Editing an antibody Fv against a PqqD family protein

The surface covered by the starting antibody was a patch of beta strands and an adjoining loop, rich in methionine, on a PqqD family protein from Alicyclobacillus ferrooxydans. All structures and effects described here were computed, and none was measured.

Target: MSCVYRWGAQVESVSVDEEWLVMDPENMSMTKLEDVAAFIWSRLQMPCTIDALVSRVVVEFDVSRAQAESDVVQFLNELQVMGLVERND

Starting Fv: VH: QVQLVQSGGEVKKPGASVKVSCKASGYNTKIGFISWVRQAPGQGLEWMGWIMIQFGLTKYAQKVQGRVSMTIDTHTSTANMELRSLRSDDTAVYYCAKLTVFYDSSGDEYDEAVWGQGTTVTVSS VL: DVVMTQSPLSLPVTLGQPASISCRSSQSVLDKQGETNLSWFQQRPGQSPRRLIYKVSNRDSGVPDRFSGSGSGTDFTLKISRVEAEDVGVYYCMQLYKGTWTFGGGTKVEIK

Numbering runs sequentially along each chain. Antibody residues are marked heavy or light, and all others belong to the target. At the start, CDR-H3 paired backbone to backbone with the strand from Met28 to Lys32. CDR-H1 and CDR-H2 covered Val14, Leu21, Met23, Pro25, Met28 and Met30, while the light chain met Glu26, Asn27 and Met28. Each mutant was made from the baseline, the best design so far, and compared with it.

The first mutant was heavy Thr100→Ile in CDR-H3, where threonine grazed Met28, Ser29 and Met30. It was predicted to weaken binding and was dropped. Isoleucine packed against Ser29 and Met30, but heavy Phe102 lost Lys32, so the extra bulk may have disturbed the loop.

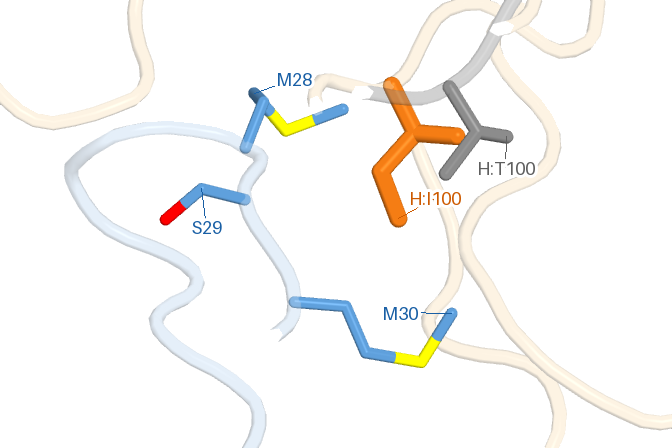
Heavy Thr100→Ile beside Met28, Ser29 and Met30, with the old side chain gray, the new one orange and target residues blue. Here and below, any dashes link polar atoms that lie close in one sampled model; the text counts only contacts that most of the models share.

In heavy Ile31→Tyr/Leu57→Lys, the CDR-H1 isoleucine had rested on Leu21 and the CDR-H2 leucine on Pro25. This mutant was more likely to bind, by the model, and became the baseline. Tyrosine spanned Leu21 and Met30, and lysine formed a salt bridge with Glu12. Wider hydrophobic coverage and charge pairing could each have helped.

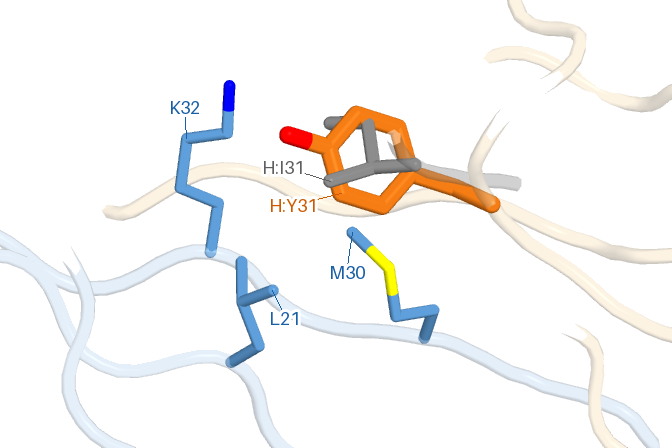
Heavy Ile31→Tyr with Leu21, Met30 and Lys32.

Next came heavy Gln54→Phe/Tyr103→Arg. The CDR-H2 glutamine had touched Leu21, while the CDR-H3 tyrosine lay against Ser29, Thr31 and Met82 and made backbone bonds to Met30 and Lys32. The pair proved superior by the score and was carried forward. Phenylalanine reached Val14 and Val16, plausibly a good match for a nonpolar ring. Arginine kept the backbone pairing and the packing on Thr31 and Met82, and hydrogen-bonded to Ser29. Their separate contributions were unknown.

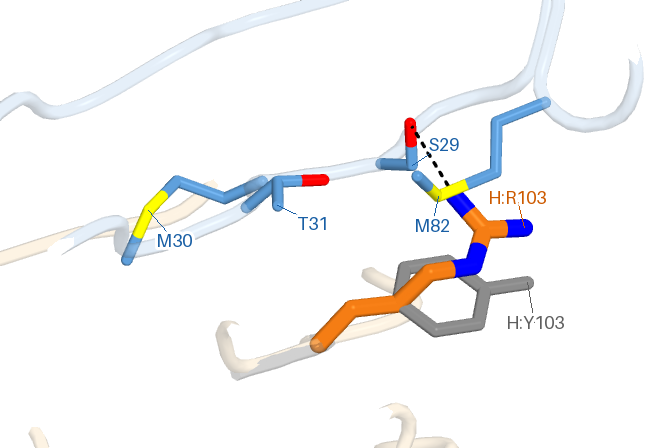
Heavy Tyr103→Arg with Ser29, Met30, Thr31 and Met82.

Heavy Leu99→Ala/light Leu96→Arg replaced a CDR-H3 leucine that just brushed Met28 and a CDR-L3 leucine that lay against Glu26, Asn27 and Met28. Predicted binding was essentially unchanged, so the baseline stayed. Alanine still brushed Met28, and arginine packed on it while bonding to the Asn27 backbone, perhaps an even trade of packing for polar contact.

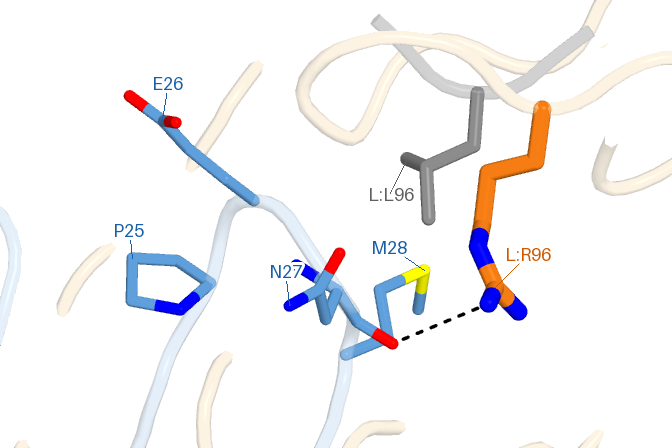
Light Leu96→Arg with Pro25, Glu26, Asn27 and Met28.

Heavy Phe33→Val/light Lys32→Asn altered both CDR1 loops. The ring had covered Met23, Pro25, Met28 and Ser29, and the lysine had hydrogen-bonded to Gln10. The mutant was far less likely to bind, by the model, and was discarded. Valine held only Met23 and Met28, while asparagine traded Gln10 for Asp24, Asn27 and the Gly83 backbone. The new hydrogen bonds apparently could not offset what the two edits removed.

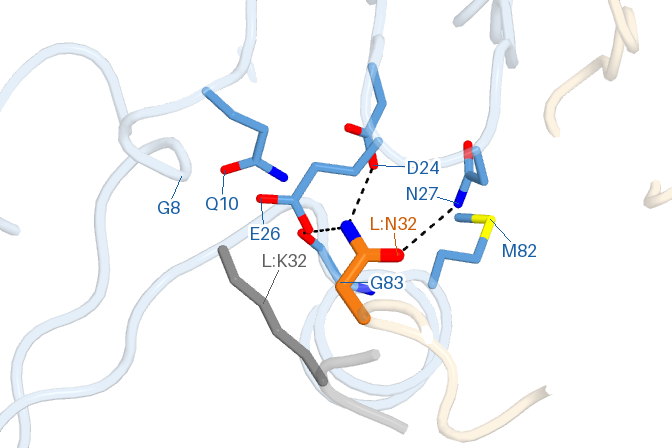
Light Lys32→Asn with Gln10, Asp24, Asn27, Gly83 and nearby target residues.

Heavy Phe33→Met changed the same ring alone. The result was inferior by the score and was not kept. Methionine retained Met23, Pro25 and Met28 but not Ser29, and heavy Trp50 came off Met28. A flexible chain probably supported this cluster less well than a flat ring.

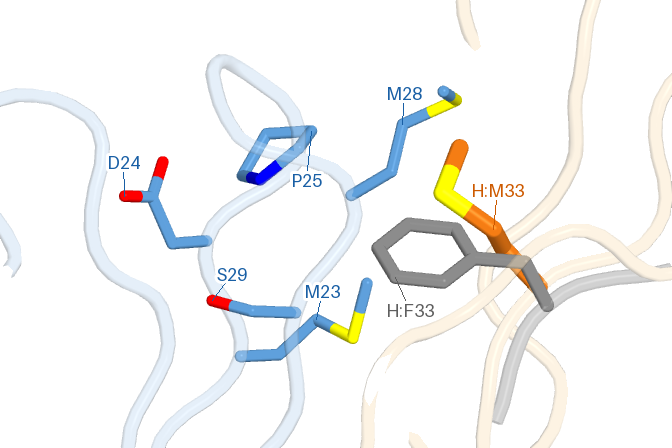
Heavy Phe33→Met with the target stretch from Met23 to Ser29.

Heavy Tyr31→Phe/Phe33→Tyr removed a hydroxyl from the ring on Leu21 and Met30 and added one to the ring over Pro25 and Met28. The swap was predicted to weaken binding, leaving the baseline in place. Heavy Tyr33 kept its packing and bonded to the backbones of Asp24 and Ser29, but heavy Phe31 lost Met30. That loss, or the cost of burying a hydroxyl, may have outweighed the new bonds.

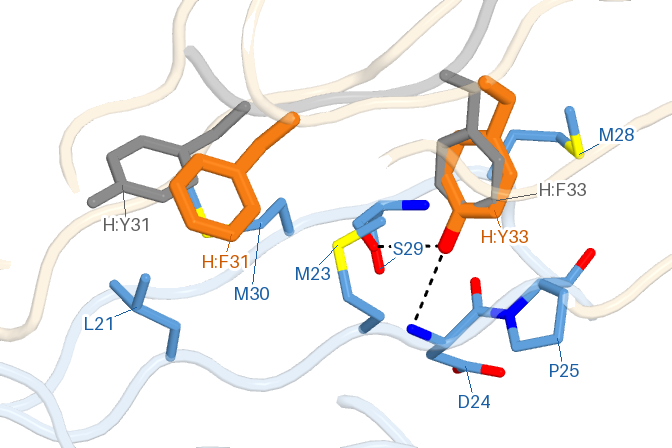
Heavy Tyr31→Phe/Phe33→Tyr with Leu21, Met23, Asp24, Pro25, Met28, Ser29 and Met30.

Before heavy Phe102→Val/light Asp31→Pro, the CDR-H3 ring sat on Met30 and the CDR-L1 aspartate skimmed Asn27. By the model, this mutant was less likely to bind, and it was set aside. Valine still touched Met30, proline made no lasting contact, and light Lys32 lost Gln10. Either the smaller side chain or a proline-constrained loop could have been responsible.

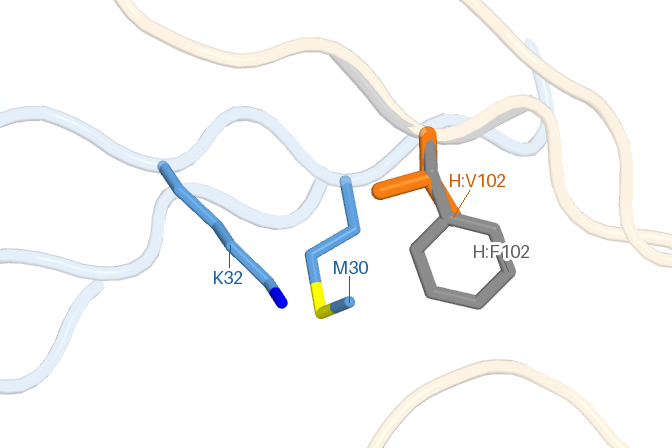
Heavy Phe102→Val with Met30 and Lys32.

Heavy Met52→Asn replaced a CDR-H2 side chain lying across Glu12, Met23 and Pro25. The edit was predicted to strengthen binding and entered the baseline. Asparagine touched only Met23, but heavy Phe33 gained Met30, and heavy Phe54 and Phe55 both reached Leu21. A compact, polar residue may have let the surrounding rings settle onto the target.

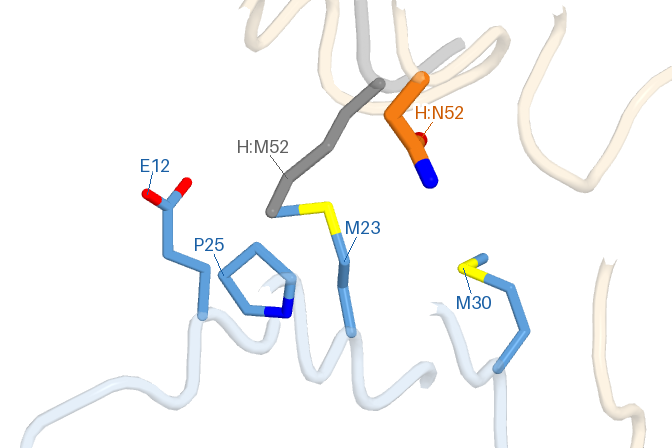
Heavy Met52→Asn with Glu12, Met23, Pro25 and Met30.

Heavy Phe55→Arg changed a CDR-H2 ring that now contacted Glu12, Ser13, Val14, Leu21, Met23 and Met30. The mutant was far inferior by the score and was rejected. Arginine kept only Met23 and made no salt bridge with Glu12, while heavy Phe33 and Asn52 both lost Met23. A charged group seemed ill suited to this largely hydrophobic patch.

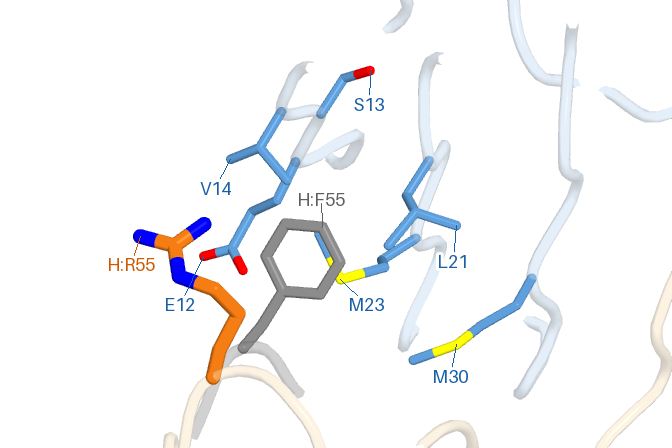
Heavy Phe55→Arg with Glu12, Ser13, Val14, Leu21, Met23 and Met30.

In heavy Trp50→Met/light Lys32→Asn, the CDR-H2 tryptophan had covered Pro25 and Met28, and the lysine had bonded to Gln10. The pair was predicted to weaken binding greatly and was dropped. Methionine kept the same partners, and asparagine bonded to Asn27 and the Gly83 backbone in place of Gln10. Heavy Phe33 lost Met23 and Met30, hinting at a loosened cluster, though either edit could have been the cause.

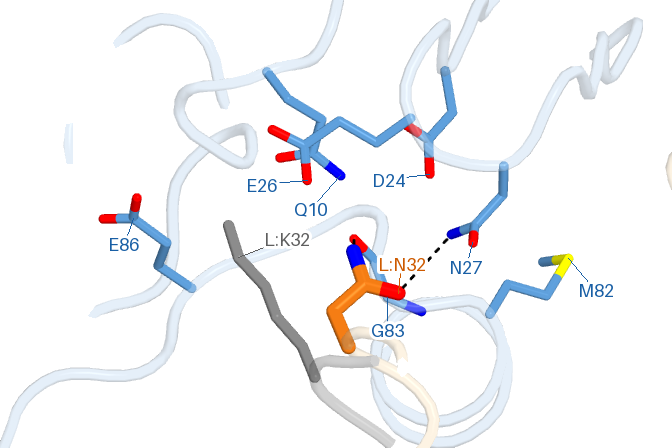
Light Lys32→Asn with Gln10, Asn27, Gly83 and nearby target residues.

Heavy Phe102→Thr/Ser105→Arg fell within CDR-H3, where the ring lay on Met30 and the serine bonded to the backbones of Lys32 and Glu34. This mutant was less likely to bind, by the model, and the baseline stood. Threonine had no stable contact, and arginine merely grazed Gln74 and Glu78. The loop had probably given up both hydrophobic cover and an anchor at the end of the strand.

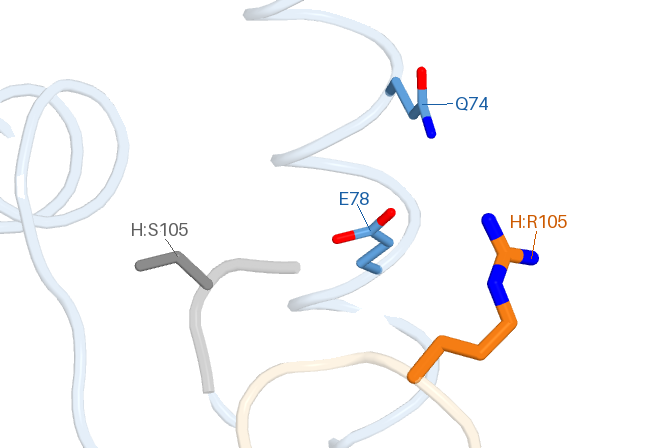
Heavy Ser105→Arg with Gln74 and Glu78, the old binder overlaid on the new pose.

Heavy Asn52→Ile/Arg103→Tyr replaced the asparagine on Met23 and the arginine that packed on Thr31 and Met82 while pairing with the strand. It came out far inferior by the score and was discarded. Tyrosine preserved those contacts and isoleucine touched Glu12 and Met23, but heavy Phe55 lost Leu21 and Met30, and heavy Phe33 lost Met30. This fitted the idea that bulk at heavy 52 crowded the rings, although the tyrosine may have contributed.

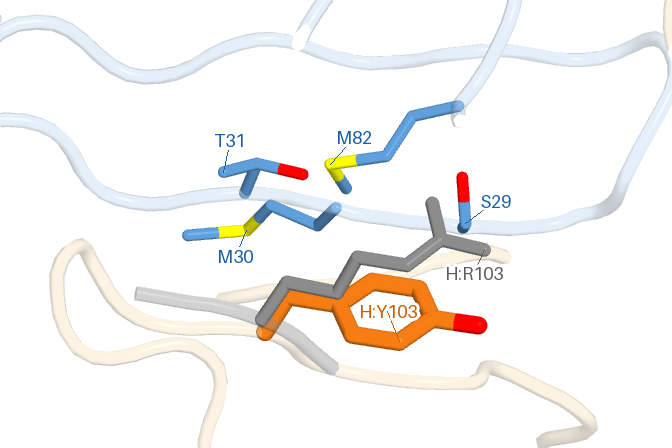
Heavy Arg103→Tyr with Ser29, Met30, Thr31 and Met82.

Heavy Trp50→Leu changed only the tryptophan over Pro25 and Met28. A large weakening of binding was predicted, and the edit was not kept. Leucine reached just Met28, and heavy Phe33 lost Met23, Ser29 and Met30. As the methionine mutant had suggested, the broad indole probably braced its aromatic neighbor as well as covering the target.

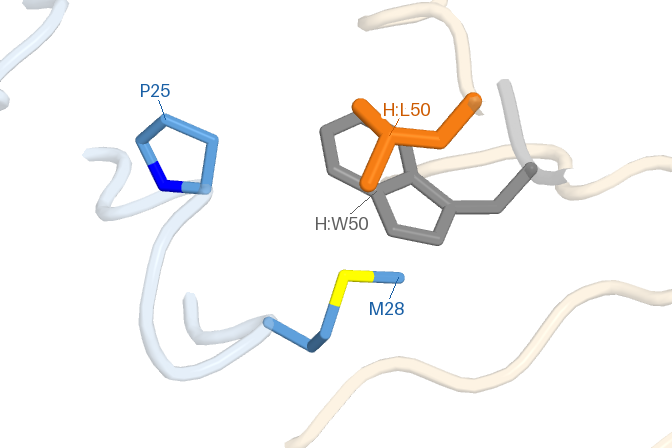
Heavy Trp50→Leu with Pro25 and Met28.

Heavy Phe33→His/light Lys32→Ile replaced the ring spanning Met23, Pro25, Met28, Ser29 and Met30, along with the lysine bonded to Gln10. The mutant was inferior by the score, so the baseline remained. Histidine held only Met28, isoleucine rested on Gly83, and heavy Val101 lost its backbone bond to Met28. A smaller, more polar ring likely suited this surface poorly, but the missing Gln10 bond may also have mattered.

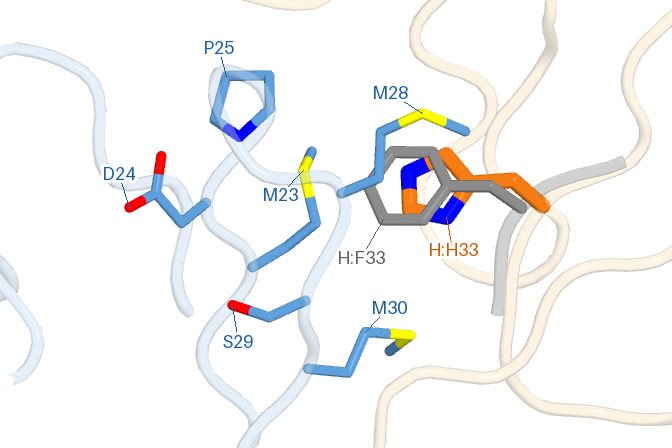
Heavy Phe33→His with Met23, Asp24, Pro25, Met28, Ser29 and Met30.

The best design overall carried heavy Ile31→Tyr/Met52→Asn/Gln54→Phe/Leu57→Lys/Tyr103→Arg and an unchanged light chain. It was far more likely to bind than the starting Fv, by the model, and its interface was predicted with confidence.

Final Fv: VH: QVQLVQSGGEVKKPGASVKVSCKASGYNTKYGFISWVRQAPGQGLEWMGWINIFFGKTKYAQKVQGRVSMTIDTHTSTANMELRSLRSDDTAVYYCAKLTVFRDSSGDEYDEAVWGQGTTVTVSS VL: DVVMTQSPLSLPVTLGQPASISCRSSQSVLDKQGETNLSWFQQRPGQSPRRLIYKVSNRDSGVPDRFSGSGSGTDFTLKISRVEAEDVGVYYCMQLYKGTWTFGGGTKVEIK

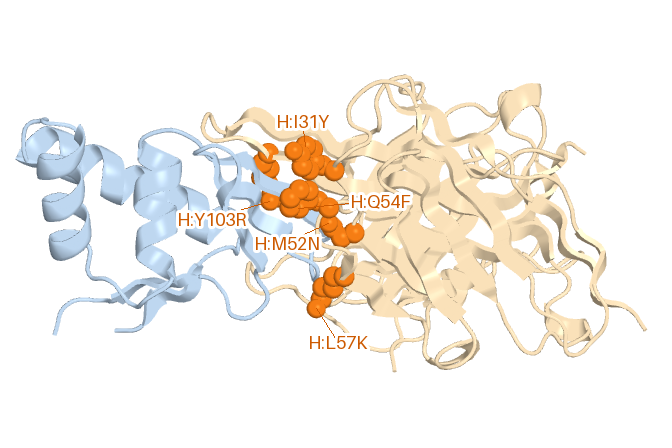
The final complex, with the target pale blue, the binder pale orange and side chains that differ from the start as orange spheres.

Against this target, the predictions favored aromatic cover over Val14, Leu21, Met23, Pro25, Met28 and Met30. The clearest cases were heavy Phe33, Trp50 and Phe55, each supported by a single edit, with compact Asn52 among them. They also favored keeping the CDR-H3 backbone paired with the Met28 to Lys32 strand through heavy 101, 103 and 105, with threonine preferred to isoleucine at heavy 100. Support for heavy Tyr31, Phe54, Phe102 and Ser105 came only from combined edits, as did support for the positive side chains around the patch: heavy Lys57 at Glu12, heavy Arg103 by Thr31 and Met82, and light Lys32 at Gln10.

The predictions argued against shrinking the central rings, placing a charge on the hydrophobic patch, or giving up broad packing for extra hydrogen bonds. An edit was best judged by its neighbors' contacts as well as its own, since a side chain that touched less of the target could still belong to the design with stronger predicted binding.